# Designing a minibinder against a bacterial DUF2203 protein

The target was a DUF2203 domain-containing protein from bacteria. Its binding site combined a helical surface, bearing both nonpolar and charged side chains, with neighbouring loops and strands.

Target sequence: MPIEHPAPRIFTLDEALSVFPRVTALTDHAVSAAAVVEAQLVAVKESAERRKELEAEYADVVRGWAQDVMRLGCEVKGLWLVDFDNGEGYYCWRYPEERLEYFHDYASGFTGRTKIA

The binder was a helical miniprotein of 71 residues.

Starting sequence: MAFTEAEIEAALKFFTEDEKAQFEENKEEFLELISEVANNIAFKAWFQIFAKGPAGLSEFKEELEFIAAQQ

The two are predicted to dock like this:
């Protein structure tokens, strides 16, 4: 990332749920754009230069997505994975999950997340 | 392009000494996961964008597992 990461925003659950539709819209757009590039990559048979260009385009889509999501105050921890810091841990979402319904503390990571009860 | 030992070594430079030790303790598992996704475009993009320092070893492993499961 060429831009210094700003301090993360602290979200209540209500604030995270309020922002969540924008996160899903940005992610749906980026996933669709990435899928177009991937389809072009599958179709390229003979050109190493063209494959390299398409790989760079894919990376640019992902980078742009990460920047857009971080501008909303979220953190990006992996591909299509978005965390909302609440001061005690993260409300956690990863495409294509339909809802923001998982939480993990700062130490546990994605695989240690549990449903918000 | 195949994901090489040199690229693995470059990524390891950003881990703590404890994380490097954990990688070595579990090296066969990590190399198997890496080999599963080495040519995956999503992994290549992720590695290019994130491998330079924000993620620790556990986040690296989680990403490998996620991408492998999507294939």
């Amino acid at each position: 990332m060429p831009i210094e990461h700003p301090a993360p925003r602290i979200f209540t659950l209500d604030e995270a749920l309020s922002v969540f539709p924008r996160v899903t819209a940005l992610t749906d757009h980026a996933v669709s754009a990435a899928a177009v590039v991937e389809a072009q990559l599958v179709a390229v048979k003979e050109s190493a230069e063209r494959r390299k260009e398409l790989e760079a385009e894919y990376a640019d889509v992902v980078r742009g997505w990460a920047q857009d999501v971080m501008r909303l105050g979220c953190e990006v921890k992996g591909l299509w994975l978005v965390d909302f810091d609440n001061g005690e841990g993260y409300y956690c979402w990863r495409y294509p999950e339909e809802r923001l319904e998982y939480f993990h503390d700062y130490a546990s990571g994605f695989t240690g997340r549990t449903k918000i009860a | 392009m195949a994901f090489t030992e040199a690229e693995i070594e470059a990524a390891l430079k950003f881990f703590t000494e404890d994380e490097k030790a954990q990688f070595e303790e579990n090296k066969e598992e990590f190399l198997e996961l890496i080999s599963e996704v080495a040519n995956n475009i999503a992994f290549k993009a992720w590695f290019q964008i994130f491998a330079k320092g924000p993620a620790g070893l556990s986040e690296f492993k989680e990403e490998l597992e996620f991408i492998a499961a999507q294939q």

Nothing here rests on binding measurements, since every structure and outcome was predicted. Each candidate was made from, and compared with, the best design so far, called the parent sequence.

In the starting model, binder helix 3 lay along the target's helical surface and reached the loop around target Gly78. Binder helix 4 met that same loop, together with target Arg94, Phe110 and Thr111.

## The contact face of helix 3

Changing binder Phe50 to His weakened the modelled interaction. The phenyl ring had rested on target Val76, whereas the candidate could not be placed reliably on the target. Histidine is smaller and more polar, so it was probably a poorer partner for this nonpolar spot.

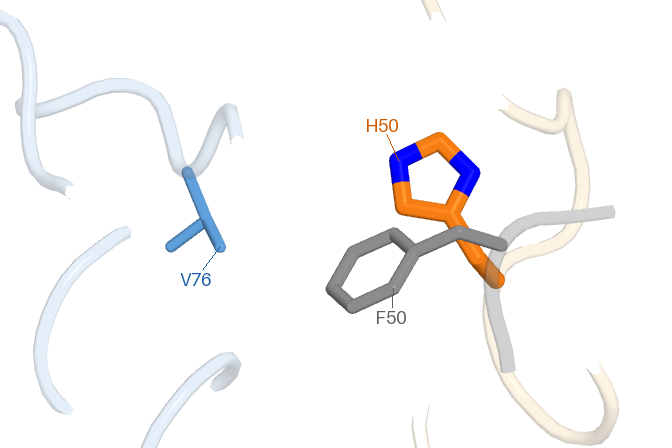
Binder Phe50 to His beside target Val76, with the old side chain in gray, the new one in orange and target residues in blue. These views use one predicted model apiece and draw its polar contacts as dashes; the text goes by what most predictions agree on, which may be fewer bonds.

With binder Gln48 changed to Val, predicted affinity fell. Gln48 had only grazed target Ala59 and Arg63, yet the candidate had no dependable bound structure. Such marginal contacts did not explain the loss, although valine's branched side chain is generally less suited to a helix.

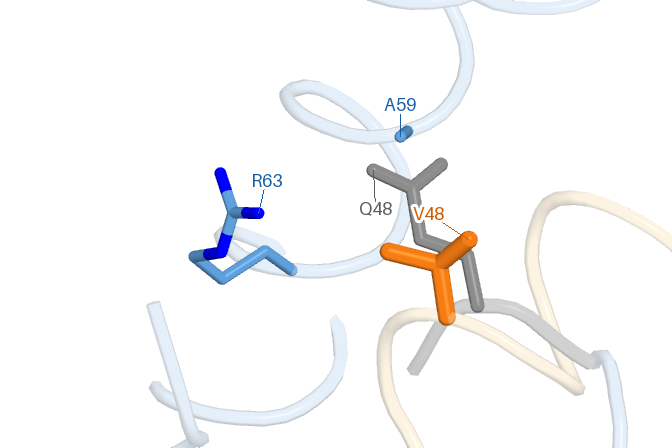
Binder Gln48 to Val, shown with target Ala59 and Arg63.

A candidate combining Ile41 to Lys with Glu65 to Thr came out far behind in the prediction. Binder Ile41 had nestled among target Glu38, Leu41, Glu55 and Tyr58, while binder Glu65 had no consistent partner. No trustworthy complex emerged despite the two target glutamates available to lysine. This suggested a need for nonpolar packing at position 41, though the changes were not tested separately.

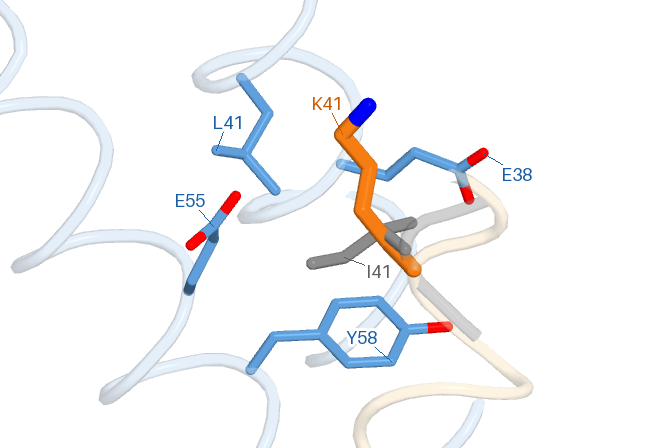
Binder Ile41 to Lys among target Glu38, Leu41, Glu55 and Tyr58.

When binder Ala45 was changed to Glu, computed binding went down sharply. Alanine's methyl group had fitted against target Tyr58 and Ala59, and the candidate's placement was uncertain. Glutamate probably demanded too much room there, and it may also have buried a charge.

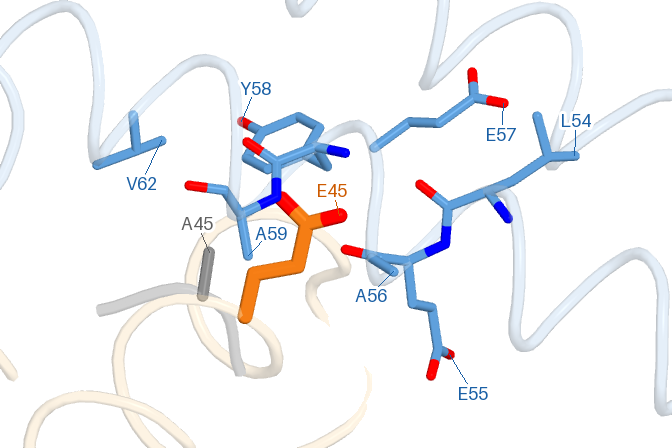
Binder Ala45 to Glu, laid onto the parent's pose near target Glu55, Tyr58, Ala59 and Val62.

## The aromatic side chains and their neighbours

The changes Phe43 to Ala, Trp46 to Phe and Phe66 to Arg together scored far below the parent sequence. Binder Trp46 had lain against target Gly78 and binder Phe66 against target Arg94, while binder Phe43 had no regular target contact. The candidate gave no reliable arrangement to inspect. Reduced aromatic surface and repulsion between arginines were both plausible causes.

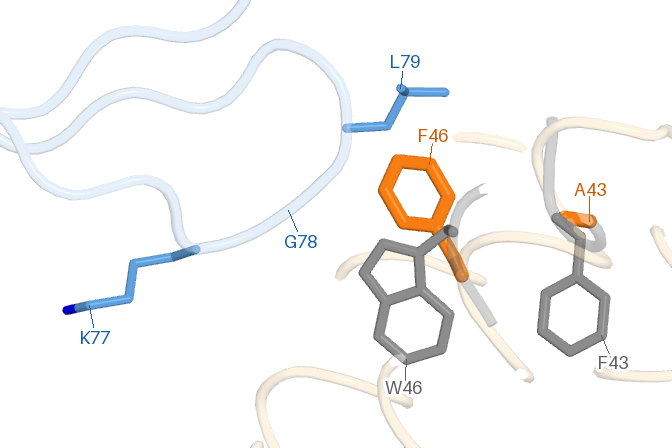
Binder Trp46 to Phe and Phe43 to Ala, laid onto the parent's pose with target Lys77, Gly78 and Leu79.

Changing Trp46 to Gln, Glu63 to Ala and Phe66 to Met lowered predicted affinity. Binder Glu63 had touched target Gly78, hydrogen-bonded to the backbone of target Leu79 and formed a salt bridge with target Arg94. Alanine's side chain could supply neither polar interaction, and two aromatic rings disappeared at the same time. With the bound geometry unresolved, the loss could not be assigned to one change.

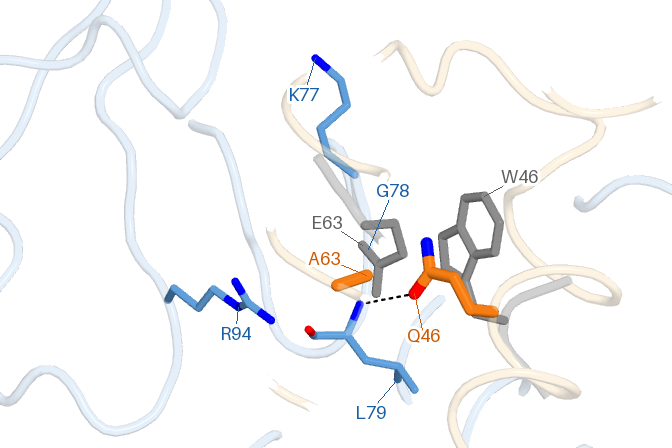
Binder Trp46 to Gln and Glu63 to Ala near target Lys77, Gly78, Leu79 and Arg94.

Pairing Ala45 to Tyr with Phe66 to Tyr made the modelled interaction much weaker. The candidate found no convincing position on the target. Binder residue 66, formerly against target Arg94, gained only a hydroxyl, but residue 45 gained a whole ring where a methyl had met target Tyr58 and Ala59. Crowding there was the likelier cause, consistent with the glutamate result.

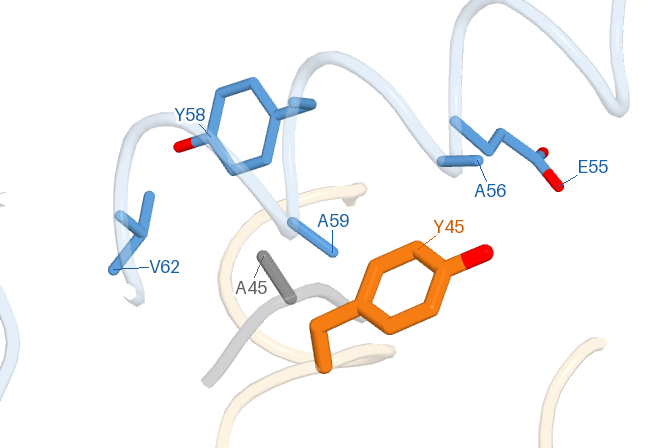
Binder Ala45 to Tyr with target Glu55, Tyr58, Ala59 and Val62.

## The amino terminus, helix 3 and the following loop

The change Met1 to Ser came out ahead in the prediction, and this candidate became the parent sequence. Neither residue at the binder's tip contacted the target steadily. Binder Lys44 added packing against target Glu55, already its salt-bridge partner, but the contacts offered no direct explanation for the gain.

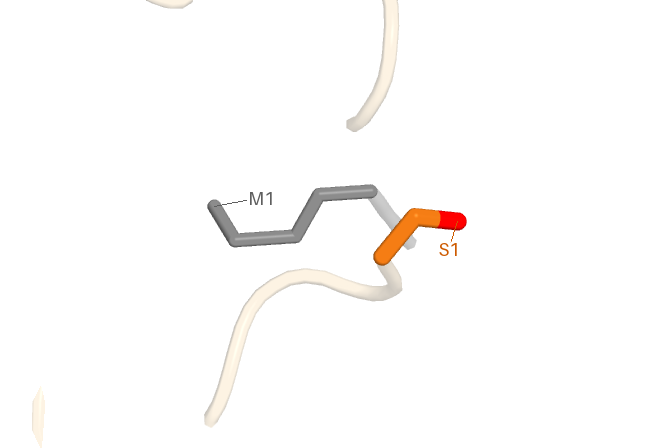
Binder Met1 to Ser, with no target residue close enough to be drawn.

With Ile41 changed to Tyr and Ile49 to Glu, computed binding went down. Binder Tyr41 kept isoleucine's neighbours and added a hydrogen bond to target Glu38. Binder Ile49 had covered target Ile3, Ala59, Val62 and Arg63, whereas glutamate touched target Arg63 and Ala66 and formed a salt bridge with the arginine. Binder Trp46 also lost a hydrogen bond to the backbone of target Lys77. The new polar contacts apparently did not repay these losses.

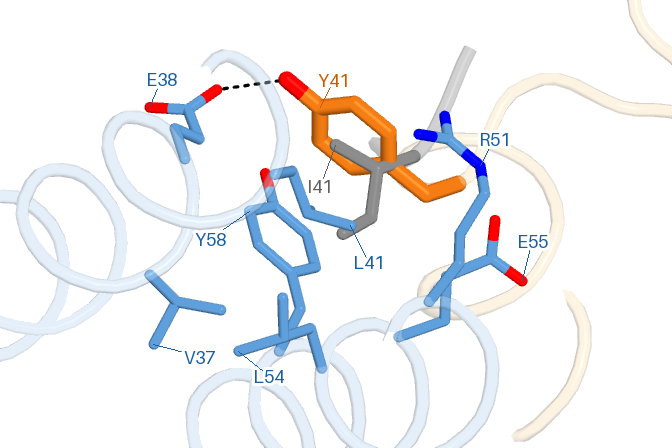
Binder Ile41 to Tyr among target residues including Glu38, Leu41, Glu55 and Tyr58.

Changing Ile41 to Val, Pro54 to Met and Ala55 to Val raised predicted affinity, and all three were carried forward. Binder Val41 retained the same partners as isoleucine. In the binder loop, which had scarcely reached the target, Met54 now lay against target His5 and Met70, and Val55 against target Lys77. This added surface may have outweighed the contacts lost between binder Phe50 and target Lys77 and between binder Glu62 and target Phe110, though no change was isolated.

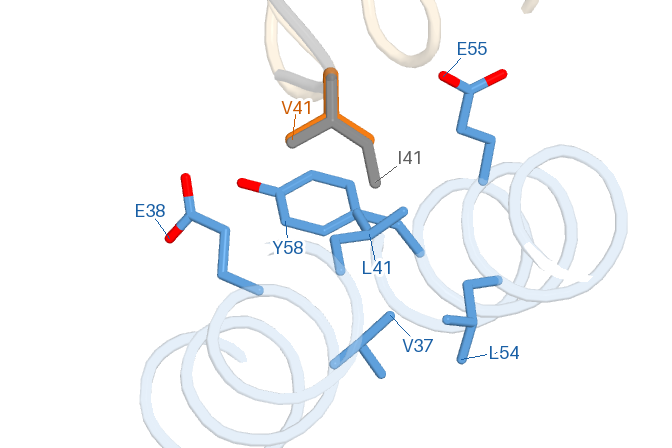
Binder Ile41 to Val with target Glu38, Leu41, Glu55 and Tyr58.

A candidate with Ala42 changed to Arg scored about level with the parent sequence and was not retained. Alanine had touched target Tyr58, while arginine reached target Leu79 and hydrogen-bonded to its backbone. It also approached target Arg94, so repulsion may have cancelled the benefit.

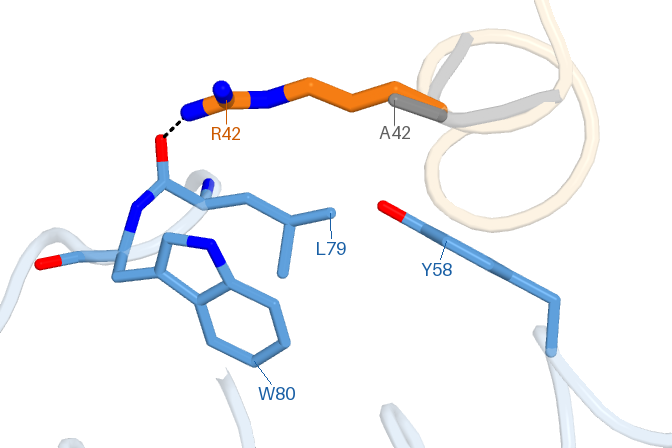
Binder Ala42 to Arg beside target Tyr58, Leu79 and Trp80.

The combination of Ala42 to Asp, Lys44 to Arg and Met54 to Phe came out behind in the prediction. Binder Asp42 hydrogen-bonded to target Tyr58 and touched target Leu79. Binder Arg44 preserved the salt bridge to target Glu55, but neither it nor binder Val41 packed against that residue. Binder Phe54 kept the contact with target His5 and lost the one with Met70. Poorer packing may again have outweighed a new hydrogen bond.

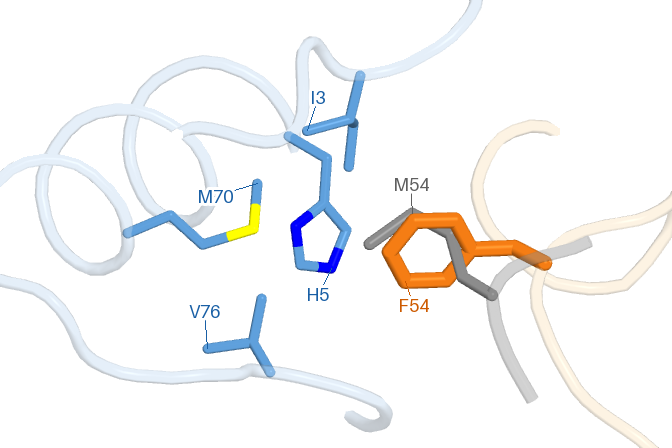
Binder Met54 to Phe near target Ile3, His5, Met70 and Val76.

After the changes Gln22 to Phe, Trp46 to Phe and Ile49 to Leu, the modelled interaction got weaker. Binder position 22 stayed out of the interface. Binder Phe46 lay along target Lys77, Gly78 and Leu79, but lacked the ring NH with which tryptophan could bond to the Lys77 backbone. Binder Leu49 gave up target Ile3 and Ala59 while gaining Ala66, and binder Phe50 lost target Ala66 and Val76. Even conservative replacements thus seemed able to disturb the fit.

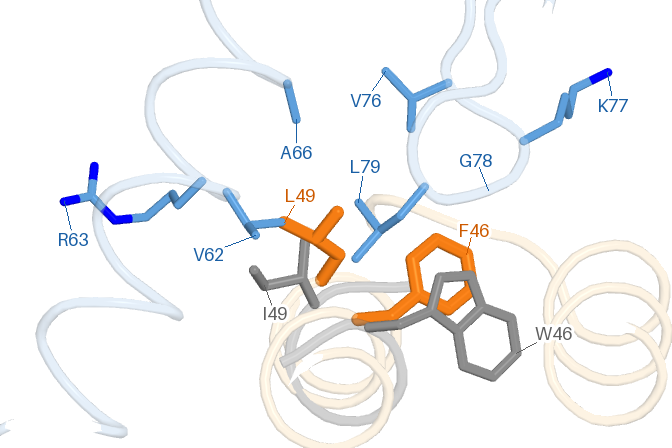
Binder Ile49 to Leu and Trp46 to Phe with target Val62, Arg63, Ala66 and the loop from Val76 to Leu79.

## Helix 4 and the charged rim

With Glu19 changed to Asp and Glu63 to Gln, computed binding went up, and both changes entered the parent sequence. Binder position 19 had no lasting target contact in either form. Binder Gln63 kept the hydrogen bond to the backbone of target Leu79 and packed against target Gly78 and Leu79. The salt bridge to target Arg94 passed to binder Glu62, which also regained target Phe110, although binder Met54 lost target Met70. A neutral residue at 63 may have let its acidic neighbour pair more favorably with the arginine, but a contribution from Asp19 could not be excluded.

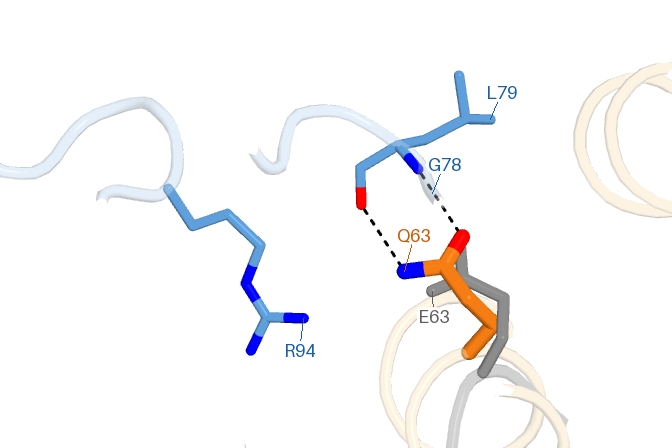
Binder Glu63 to Gln beside target Gly78, Leu79 and Arg94.

A candidate carrying Phe14 to Lys, Lys44 to Leu and Gln48 to Glu scored below the parent sequence. Binder Leu44 still touched target Glu55 but could not form lysine's salt bridge, and binder Glu48 only brushed target Arg63. The missing charge pair was a plausible cause. Binder position 14 lay outside the interface, although replacing its ring with a charge might have affected the binder's own fold.

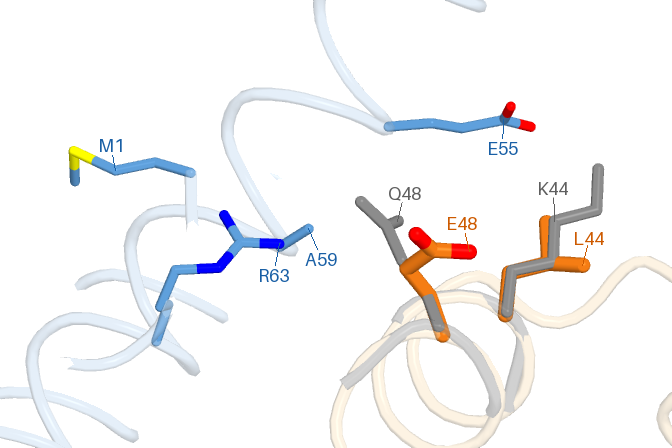
Binder Gln48 to Glu and Lys44 to Leu near target Glu55, Ala59 and Arg63.

When Glu59 was changed to Lys, Glu62 to Asp and Phe66 to Tyr, predicted affinity fell steeply. Binder Lys59 gained a salt bridge with target Asp83 and a hydrogen bond to target His104, but placed its positive charge beside target Lys77, which glutamate had only skimmed. The shorter binder Asp62 lost the bridge to target Arg94, and binder Tyr66 lost contact with target Leu79. Binder Trp46 and Phe50 also let go of target Lys77, suggesting that the new contacts came at the expense of the hold on that loop.

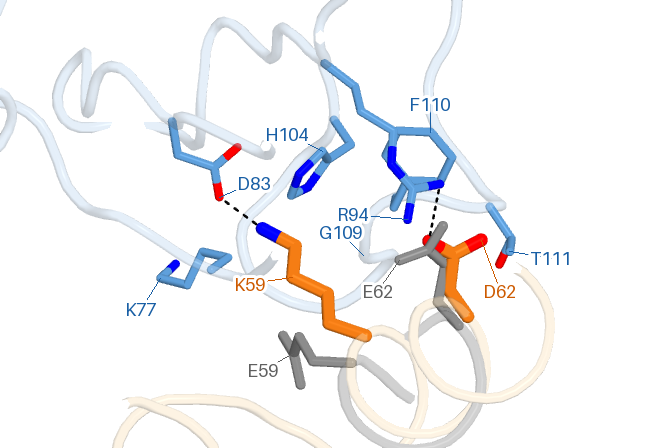
Binder Glu59 to Lys and Glu62 to Asp with target Lys77, Asp83, Arg94, His104 and Phe110.

## The ends and edge of the helix 3 patch

The changes Val41 to Ile, Phe50 to Tyr and Val55 to Trp left the candidate far behind in the prediction. Binder positions 41 and 55 kept their target partners. Binder Phe50, however, had sat among target Ala66, Val76, Lys77 and Gly78, whereas tyrosine merely grazed target Ile3. The hydrogen bond from binder Trp46 to the target backbone also disappeared. Together with the histidine result, this suggested that the spot disfavored polar rings, although the bulky Trp55 could have contributed.

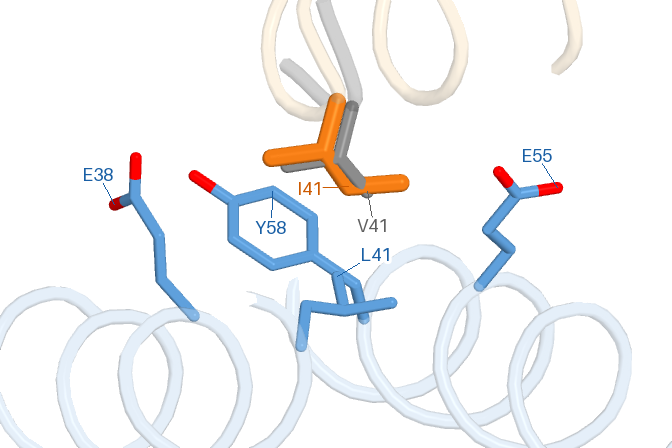
Binder Val41 to Ile among target Glu38, Leu41, Glu55 and Tyr58.

Changing binder Gln48 to Asn left computed binding essentially unchanged, and the parent sequence was kept. The shorter amide gave up glutamine's faint contacts with target Ala59 and Arg63. Those contacts therefore seemed dispensable, and the earlier loss with valine probably had another origin.

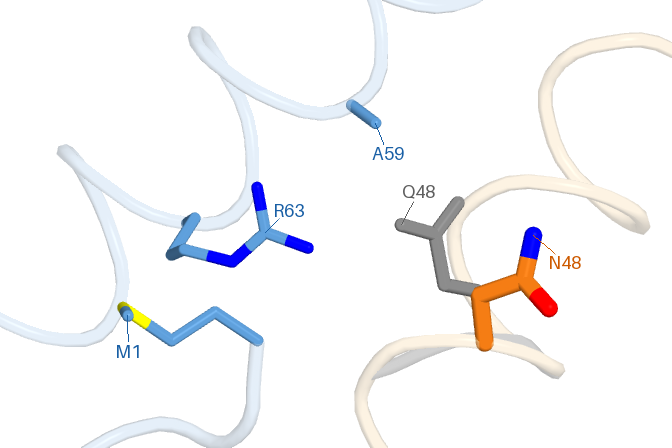
Binder Gln48 to Asn near target Met1, Ala59 and Arg63.

## The complete interface

The best design was the candidate that introduced Glu19 to Asp and Glu63 to Gln, having inherited Met1 to Ser, Ile41 to Val, Pro54 to Met and Ala55 to Val. It scored far above the starting design, and its interface was predicted with confidence.

Final sequence: SAFTEAEIEAALKFFTEDDKAQFEENKEEFLELISEVANNVAFKAWFQIFAKGMVGLSEFKEQLEFIAAQQ

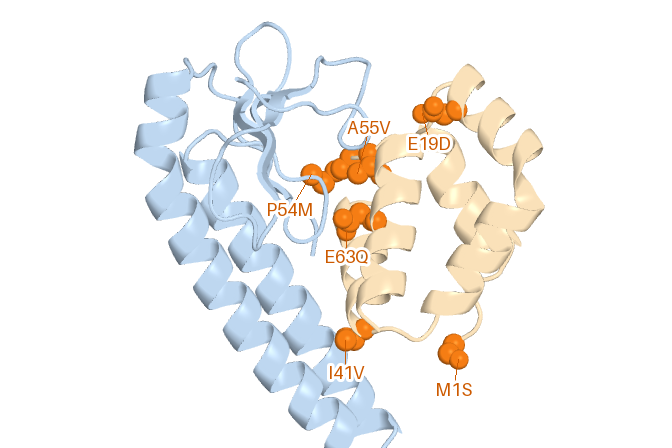
The final complex, with the target in pale blue, the binder in pale orange and side chains that differ from the start as orange spheres.

The predictions favored a largely nonpolar face on binder helix 3. This meant valine or isoleucine at 41 against target Leu41 and Tyr58, a small alanine at 45, and isoleucine at 49 over target Ala59 and Val62. Binder Trp46 supplied both packing and a hydrogen bond to the backbone of target Lys77, while Phe50 offered a nonpolar ring to target Ala66 and Val76.

Around that face, the preferred design paired binder Lys44 with target Glu55 and binder Glu62 with target Arg94. It placed a neutral hydrogen-bonding side chain at 63 beside target Leu79, phenylalanine at 66, and larger nonpolar residues at loop positions 54 and 55. Many of these preferences were inferred from grouped changes.

The predictions argued most clearly against bulk or charge at binder position 45, a polar ring at 50 and valine at 48. More tentatively, they disfavored charges at 41 or 49, loss of tryptophan at 46, and a positive charge beside target Lys77. Extra hydrogen bonds and salt bridges brought no predicted advantage in candidates that gave up the established packing and backbone contacts to make them.